Shaping a minibinder against a PAC domain-containing protein

The target is a PAC domain-containing protein from Bilateria, possibly a single domain of it. Its site centres on a beta strand at the end of the chain, where the first strand of a 66-residue minibinder pairs backbone to backbone and the binder's helix rests alongside.

Target sequence: MPGSRRGLVAPQNTFLESIVRKCSGAHTAFILSNAQILDYPIVYSNDGFTKISGYLRADLMNKSSTCNFMYGDLTSTDTQTKIRDALENCHIEQIEVLLYKKNKTPIWVFMQIAPIINERDTVVLYLCTFTDITALKQPIETEDAKVDDAFRTFDVLNVRVTMTGAGEFEVSITFIKKYL

Starting binder: MEVLVTHRYTEKGLKSTEVTIELPNGNSVTAEVDIDADDDDTDEELFEKAYKEAKKTLKEALKELQ

In silico complex, binder last:
């Protein structure tokens, strides 16, 4: 709440939460991480991420957006490498990965990684989204073809943040869609 | 063809929307549009509103160039 007259309030986090919520679109789980700090620490997670992962925001303090804290015996080394490469090389990545919830239950997720750049074209944050695809991976009674799969034509291309001299933010969010 | 939509937000909400249409030949066109954003719109719904308004704007611009 901007304009509180008691203590120092950090409205930046609330503003970022609102903007990121708008750019994620479909009630998906997501996190934001600081791209300029070693191991890309998580700085924000939404309620959707808590729901699918079991990790509260307090649990995620200083955790890496590589999600290495969610790796387990069945998490492919190849997928772990692809996630780290995307963060280190600042490129968009879309990957299906087996992770483990806080209670150690395995979950298949479709993970998307997108860089967020500032007005100087510097990557400052990573947006990582997560979609639970466990039902698609299990040999199953429900083989419903309704699939929100790994292939998407609409996505967030970048987010840019500019701060004015008065301390206000301007956020530019660019979406991309391919038309065939 | 790829379409890019950029929304600019301030603390007061959505302030502007820009649509870039990238053609297969490598050329592009960009239009600034006003959209009627509802609080319930998804990001994809806002995208389609912007794209629709950009197409309308481009058609009107072509008429003015006649």
């Amino acid at each position: 709440m901007p304009g509180s007259r008691r203590g120092l309030v950090a409205p930046q986090n609330t503003f970022l939460e609102s903007i990121v919520r708008k750019c994620s679109g479909a009630h998906t789980a997501f996190i934001l991480s600081n791209a300029q700090i070693l191991d890309y620490p998580i700085v924000y997670s939404n309620d959707g991420f808590t729901k699918i992962s079991g990790y509260l925001r307090a649990d995620l303090m200083n955790k890496s957006s590589t999600c290495n804290f969610m790796y387990g015996d069945l998490t492919s080394t190849d997928t772990q490498t692809k996630i780290r490469d995307a963060l280190e090389n600042c490129h968009i990545e879309q990957i299906e990965v087996l992770l483990y919830k806080k209670n150690k239950t395995p979950i298949w997720v479709f993970m998307q990684i997108a860089p967020i750049i500032n007005e100087r074209d510097t990557v400052v944050l990573y947006l990582c989204t997560f979609t639970d695809i466990t039902a698609l991976k299990q040999p199953i009674e429900t083989e419903d073809a309704k699939v929100d799969d790994a292939f998407r034509t609409f996505d967030v291309l970048n987010v840019r943040v500019t701060m004015t001299g008065a301390g206000e933010f301007e956020v530019s969010i660019t979406f991309i869609k391919k038309y065939l | 063809m790829e379409v890019l939509v950029t929304h600019r937000y301030t603390e007061k909400g959505l302030k502007s929307t820009e649509v870039t249409i990238e053609l297969p030949n490598g050329n592009s066109v960009t239009a600034e549009v006003d959209i009627d954003a509802d609080d319930d719109d998804t990001d994809e719904e806002l995208f389609e509103k912007a794209y629709k308004e950009a197409k309308k704007t481009l058609k009107e611009a072509l008429k003015e160039l006649q």

All structures and outcomes here are computed predictions, so experiments might show otherwise. Each step alters the parent, meaning the best design so far, and its changes carry forward only if the variant becomes the new parent.

Would the binder hold the target less well with Y to F at position 9 and F to L at position 47? Its Y9 pairs with target V171 and touches I173, while its F47 lies against target F154, F175, I176, K177 and Y179. Yes, predicted binding is weaker. The variant has no reliable placement, so the cost could come from the missing hydroxyl, the missing ring at position 47, or both.

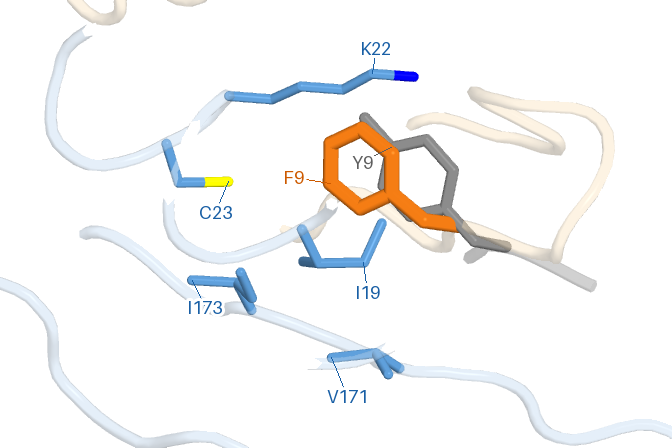
Y to F at position 9 with target V171 and I173, showing the old side chain in gray, the new one in orange and target residues in blue. Only one of the repeated predictions is pictured each time, with dashes for its possible hydrogen bonds; only those that persist from model to model count as bonds in the text.

What happens to expected affinity with M to L at position 1 and T to Y at position 6? Binder M1 pairs with and rests on target Y179, and binder T6 hydrogen-bonds to target T174. Expected affinity drops sharply. No dependable complex emerges, though a bulky tyrosine may be unable to reproduce threonine's short-range bond across the strands.

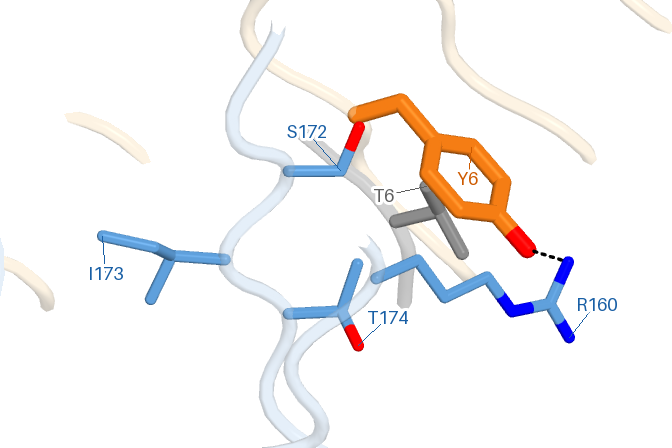
T to Y at position 6, with target R160, S172 and T174.

Do H to F at position 7 and E to A at position 11 improve binding? Binder H7 pairs with target I173 and touches F175, while the binder's loop residue E11 sits near target E168. Yes, predicted binding goes up, and this variant becomes the parent. F7 keeps histidine's contacts, and A11 nestles against target N34 and L125, its backbone hydrogen-bonding to N34. A more hydrophobic ring beside F175 may help, as may removing the repulsion between glutamates.

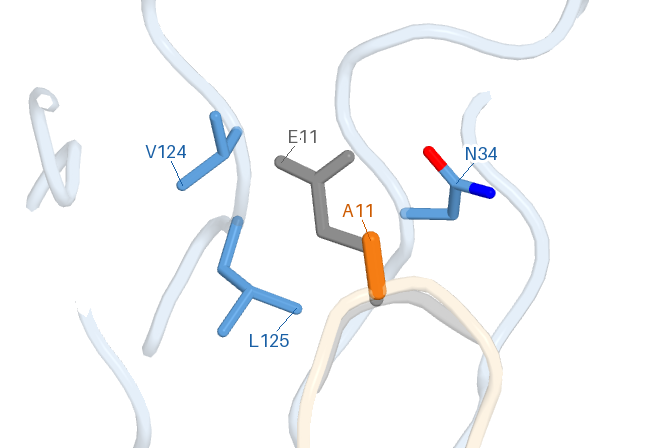
E to A at position 11, with target N34, V124 and L125.

If we change E to L at position 2 and E to R at position 48, do we lose affinity? Binder E2 touches target I176 and K178, and E48, on the binder's helix, forms a salt bridge with target K177 and a hydrogen bond with Y179. Yes, modelled affinity falls. L2 keeps the same neighbours, but R48 loses both bonds and brings a positive charge close to K177, which is the likelier cause.

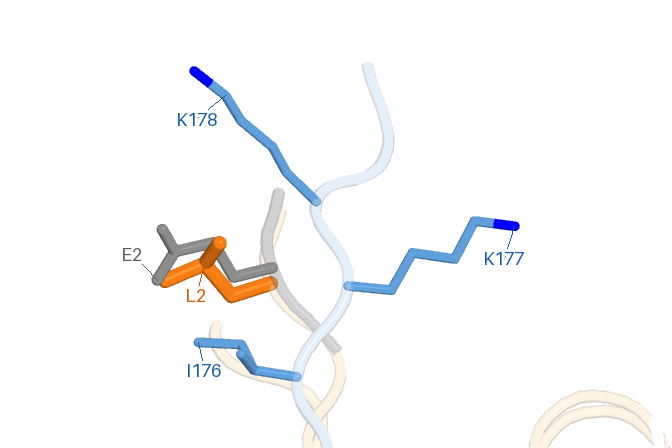
E to L at position 2, with target I176, K177 and K178.

Would M to W at position 1 and F to L at position 7 weaken binding? Binder M1 rests on target Y179, and binder F7 on target F175. Yes, the variant is predicted to bind less well. Both new residues keep those partners and their backbone pairing, yet binder A11 leaves target L125 and binder E48 loses its bond to Y179. The altered side chains may subtly disturb the fit along the strand.

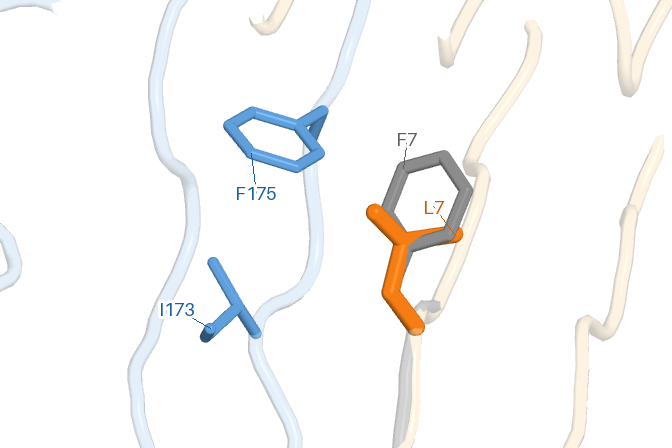
F to L at position 7, with target I173 and F175.

How should affinity respond to A to L at position 11, D to E at position 40 and Y to R at position 51? Binder A11 sits against target N34 and L125, binder D40 grazes target A58, and binder Y51 leans on target Y179. A decrease is predicted. L11 trades its site for target F169, E40 stays peripheral, and R51 only brushes Y179. Binder Y9 also leaves target L32, and the E48 bond to Y179 disappears. Crowding in the loop and lost aromatic packing are both plausible causes.

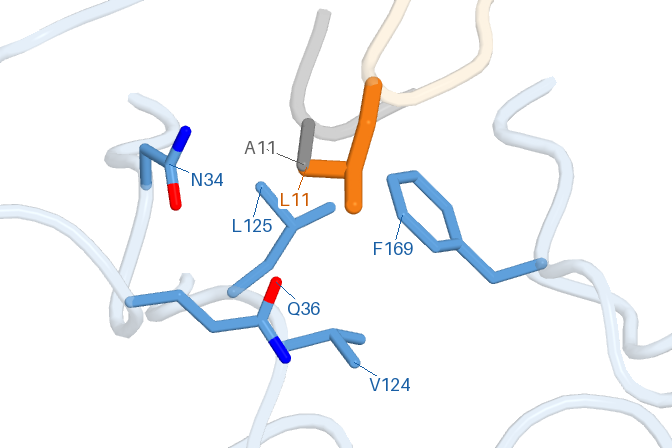
A to L at position 11, with target N34, L125 and F169.

Does the binder do better with V to I at position 5 and Y to D at position 9? Its V5 pairs with target F175, and its Y9 pairs with target V171 while lying among L32, Y44 and I173. No, computed binding is far worse. The variant cannot be placed with confidence. A charged aspartate in largely hydrophobic surroundings seems a likelier culprit than the conservative change at position 5.

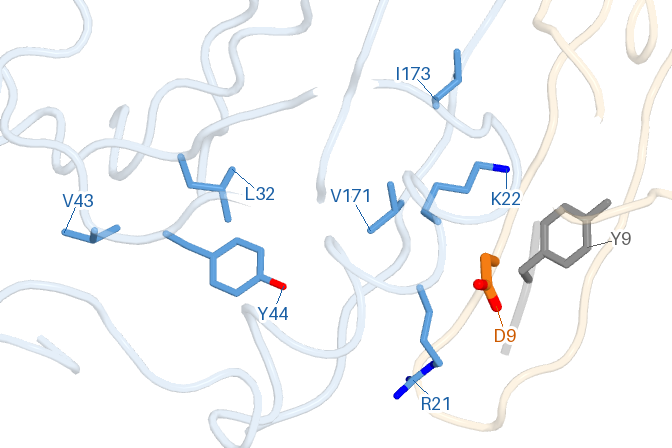
Y to D at position 9, with target L32, Y44, V171 and I173.

Do we give up affinity with D to E at position 40, E to D at position 44 and E to Q at position 48? Binder D40 skims target A58. Binder E44 and E48 both form salt bridges with target K177, and they contact F154 and Y179 respectively. Yes, predicted affinity falls. E40 settles onto A58 and D44 keeps its contacts, but Q48 hardly reaches K177 or Y179. Losing the charge at position 48 is the simplest interpretation.

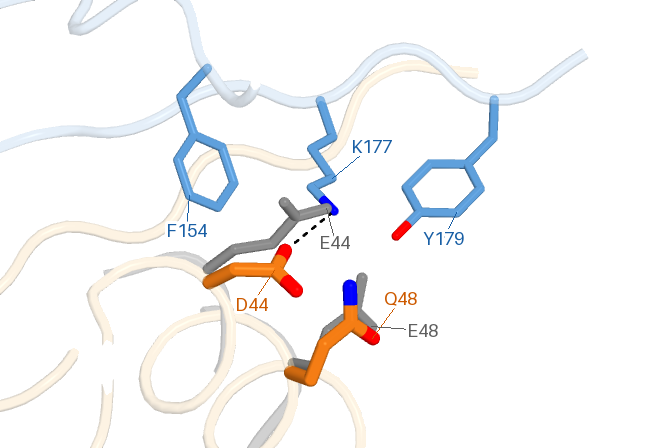
E to D at position 44 and E to Q at position 48, with target F154, K177 and Y179.

Would a variant with V to Q at position 3 and G to L at position 13 bind less well? Binder V3 pairs with target K177 and lies against Y179, while binder G13 makes only glancing contact with target V43. Yes, much less well in the prediction. There is no trustworthy arrangement to inspect. Glutamine may sacrifice valine's hydrophobic fit and preference for strands, or the loop may need glycine's flexibility.

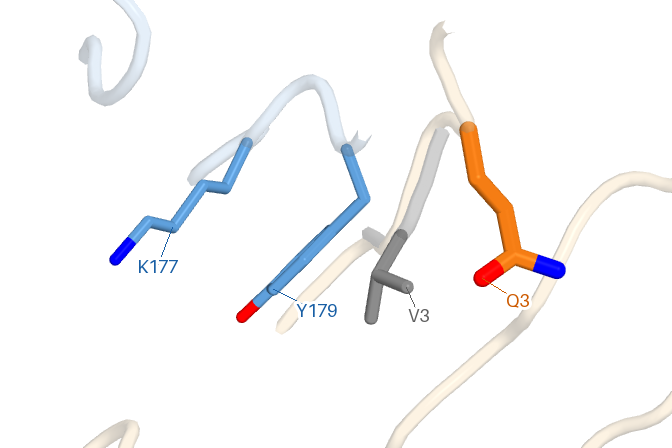
V to Q at position 3, with target K177 and Y179.

What is the expected effect of F to Y at position 47 and Y to N at position 51? Both binder rings touch target Y179, and F47 also reaches F154, F175, I176 and K177. Expected affinity decreases. Y47 loses I176 and Y179, while N51 hydrogen-bonds to Y179 and binder E48 stops doing so. The new bond probably does not repay the lost packing around that tyrosine.

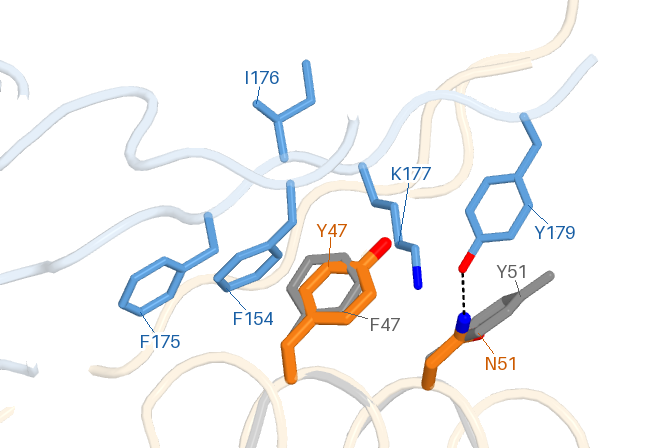
F to Y at position 47 and Y to N at position 51, with target F154, F175 and Y179.

Is binding better with E to D at position 2, V to A at position 5 and D to W at position 39? Binder E2 touches target I176 and K178, and binder V5 pairs with target F175. In a binder loop, D39 touches target A58 and M61 and shares a backbone hydrogen bond with A58. Yes, modelled binding rises, making this the new parent. D2 gains a salt bridge to K178 and A5 keeps its pairing, although binder F47 leaves I176. W39 retains aspartate's contacts and spreads onto target V43, R57 and L60. Covering this mostly hydrophobic patch is an appealing explanation, but the step does not isolate it.

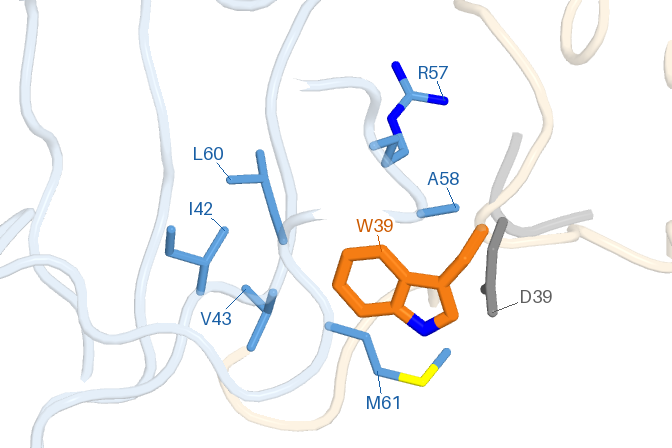
D to W at position 39, with target V43, R57, A58, L60 and M61.

If we change D to E at position 2 and A to I at position 11, does affinity suffer? Binder D2 touches target I176 and bridges to K178, and binder A11 sits against target N34. Yes, computed affinity falls. E2 loses the salt bridge, and another, between binder K15 and target E170, also breaks. I11 adds target V124 and L125, and binder F47 gains target I176 and Y179, but the extra packing apparently fails to compensate.

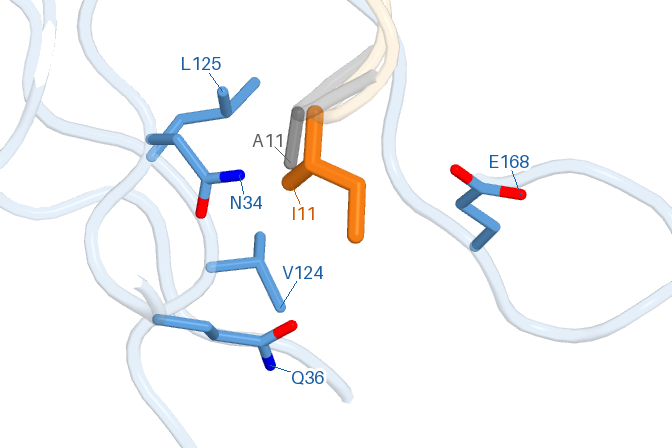
A to I at position 11, with target N34, V124 and L125.

Would R to H at position 8 and D to Y at position 41 loosen binding? Binder R8 forms a salt bridge with target E170, and the backbone of binder D41 hydrogen-bonds to target R57. No, predicted binding improves, and both changes pass into the parent. H8 hydrogen-bonds to target E170 and S172, Y41 keeps the backbone bond, and binder W39 now reaches target I42. Compact histidine may suit its polar neighbours, or tyrosine may help seat the loop.

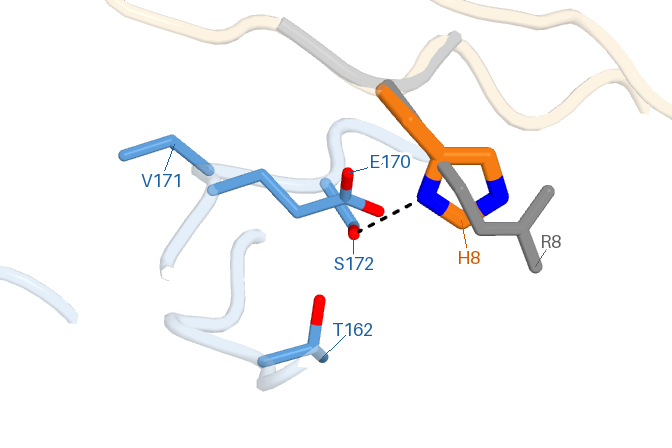
R to H at position 8, with target T162, E170 and S172.

What should we expect from Y to N at position 9 and Y to R at position 51? Binder Y9 lies against target Y44 and I173, and binder Y51 against target Y179. Predicted affinity shows a large decrease. No convincing bound structure results, but removing aromatic packing near both ends of the target strand could account for the loss.

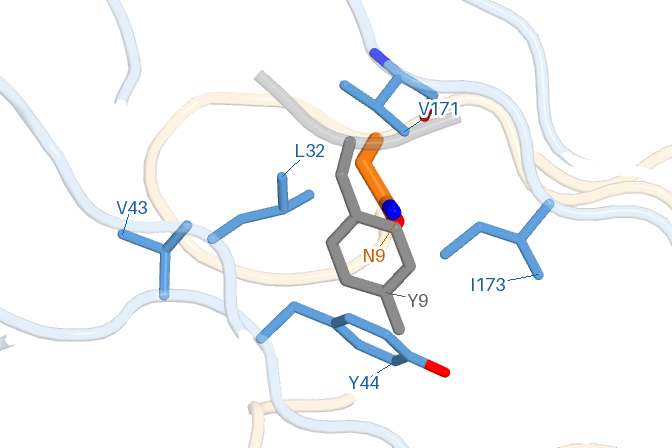
Y to N at position 9, with target Y44, V171 and I173.

Does binding gain from A to P at position 5 and E to D at positions 44 and 48? Binder A5 pairs with target F175, both glutamates bridge to target K177, and E48 also bonds to Y179. No, modelled binding is much worse. P5 touches F175 and keeps a backbone bond, but D44 retains only target F154, D48 has no lasting partner, and binder L4 leaves target L157. The aspartates may be too short here, and proline, lacking an amide hydrogen, may strain the strand.

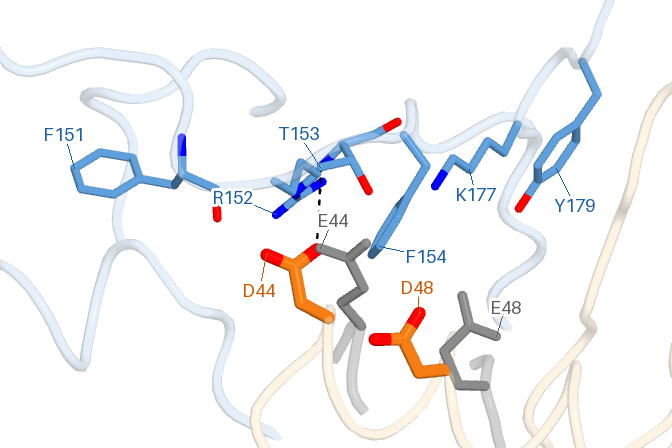
E to D at positions 44 and 48, with target F154, K177 and Y179.

Do we lose affinity with D to Q at position 2 and T to N at position 10? Binder D2 touches target I176 and bridges to K178, while binder T10 rests on target E168. No, predicted affinity is about the same, and the parent stays. Q2 touches K178 without a salt bridge, and N10 only brushes E168 and its surroundings. Binder H8 loses target E170, and binder A11 loses target L125. The contacts do not explain the even result, though it suggests these particular ones are dispensable.

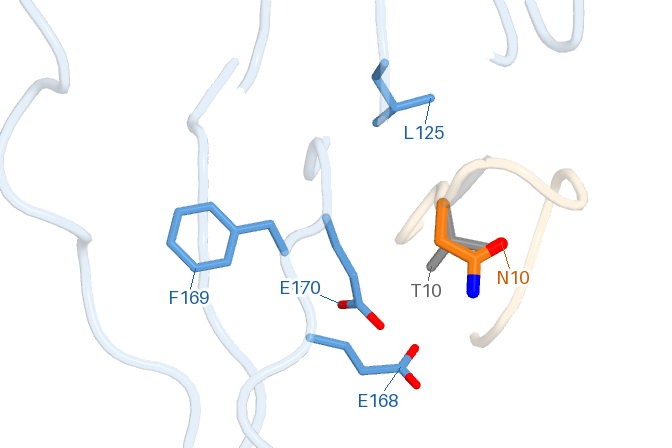
T to N at position 10, with target L125, E168, F169 and E170.

Would binding be weaker with A to F at position 5, W to F at position 39 and D to Y at position 43? Binder A5 pairs with target F175, and binder W39 covers the patch around target A58. Binder D43 bridges to target R57, hydrogen-bonds with target Y44 and D47 despite the latter's like charge, and touches F154 and F175. Yes, it is predicted to be far weaker. The binder shifts, with F5 meeting target K177 and Y179 and F39 merely grazing target R21 and K22. Y43 keeps only F154 and F175, while binder M1 and H8 lose their packing against target Y179 and E170. The lost polar network, the smaller loop ring or the added bulk in the strand could each drive the shift.

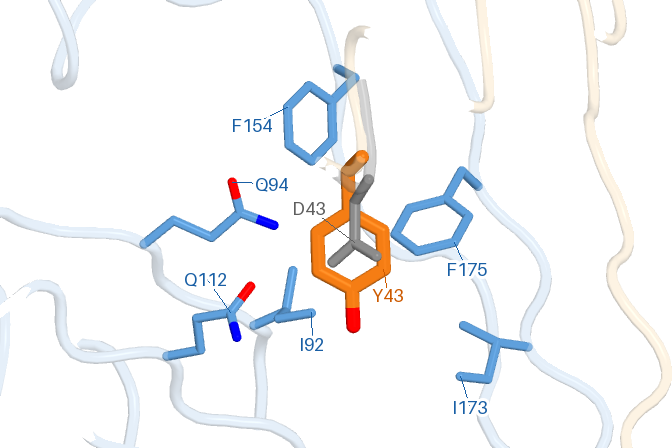
D to Y at position 43, with target F154, I173 and F175.

The best design overall carries H to F at position 7, E to A at position 11, E to D at position 2, V to A at position 5, D to W at position 39, R to H at position 8 and D to Y at position 41. It is predicted to bind far better than the start, with a confidently modelled interface.

Its sequence: MDVLATFHYTAKGLKSTEVTIELPNGNSVTAEVDIDADWDYTDEELFEKAYKEAKKTLKEALKELQ

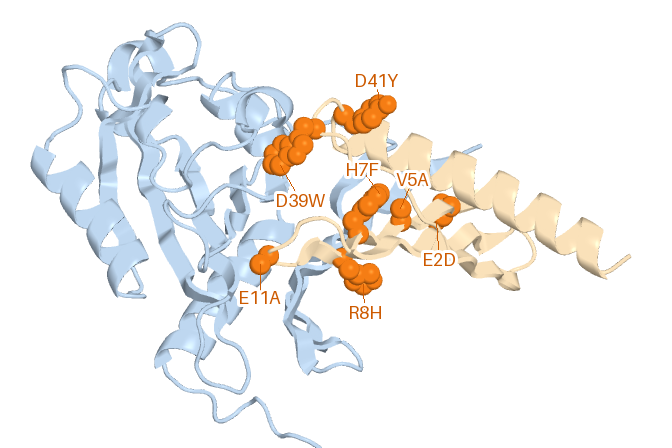
The whole final complex, with the target in pale blue, the binder in pale orange and side chains that differ from the start as orange spheres.

So what does this target want from a binder? Since changes always come in groups, each preference is an inference. The predictions favor a binder strand paired with target V171 through Y179, carrying hydrophobic V3 and L4, small residues at positions 5 and 6, aromatic F7 and Y9, and a compact hydrogen-bonding residue at position 8. In the binder's loops, they favor a small, uncharged residue at position 11 and a broad tryptophan at position 39 over the patch around target A58. On the binder's helix, they favor D43 facing target R57, full-length glutamates at positions 44 and 48 facing target K177, and the rings of F47 and Y51 against the target's aromatic residues.

Binder positions 2 and 10 appear to tolerate some polar alternatives. The predictions argue against replacing Y9, enlarging A11, putting proline or a large ring at position 5, making the helix's aromatic positions more polar, or shortening, neutralizing or reversing the charge of the glutamate at position 48.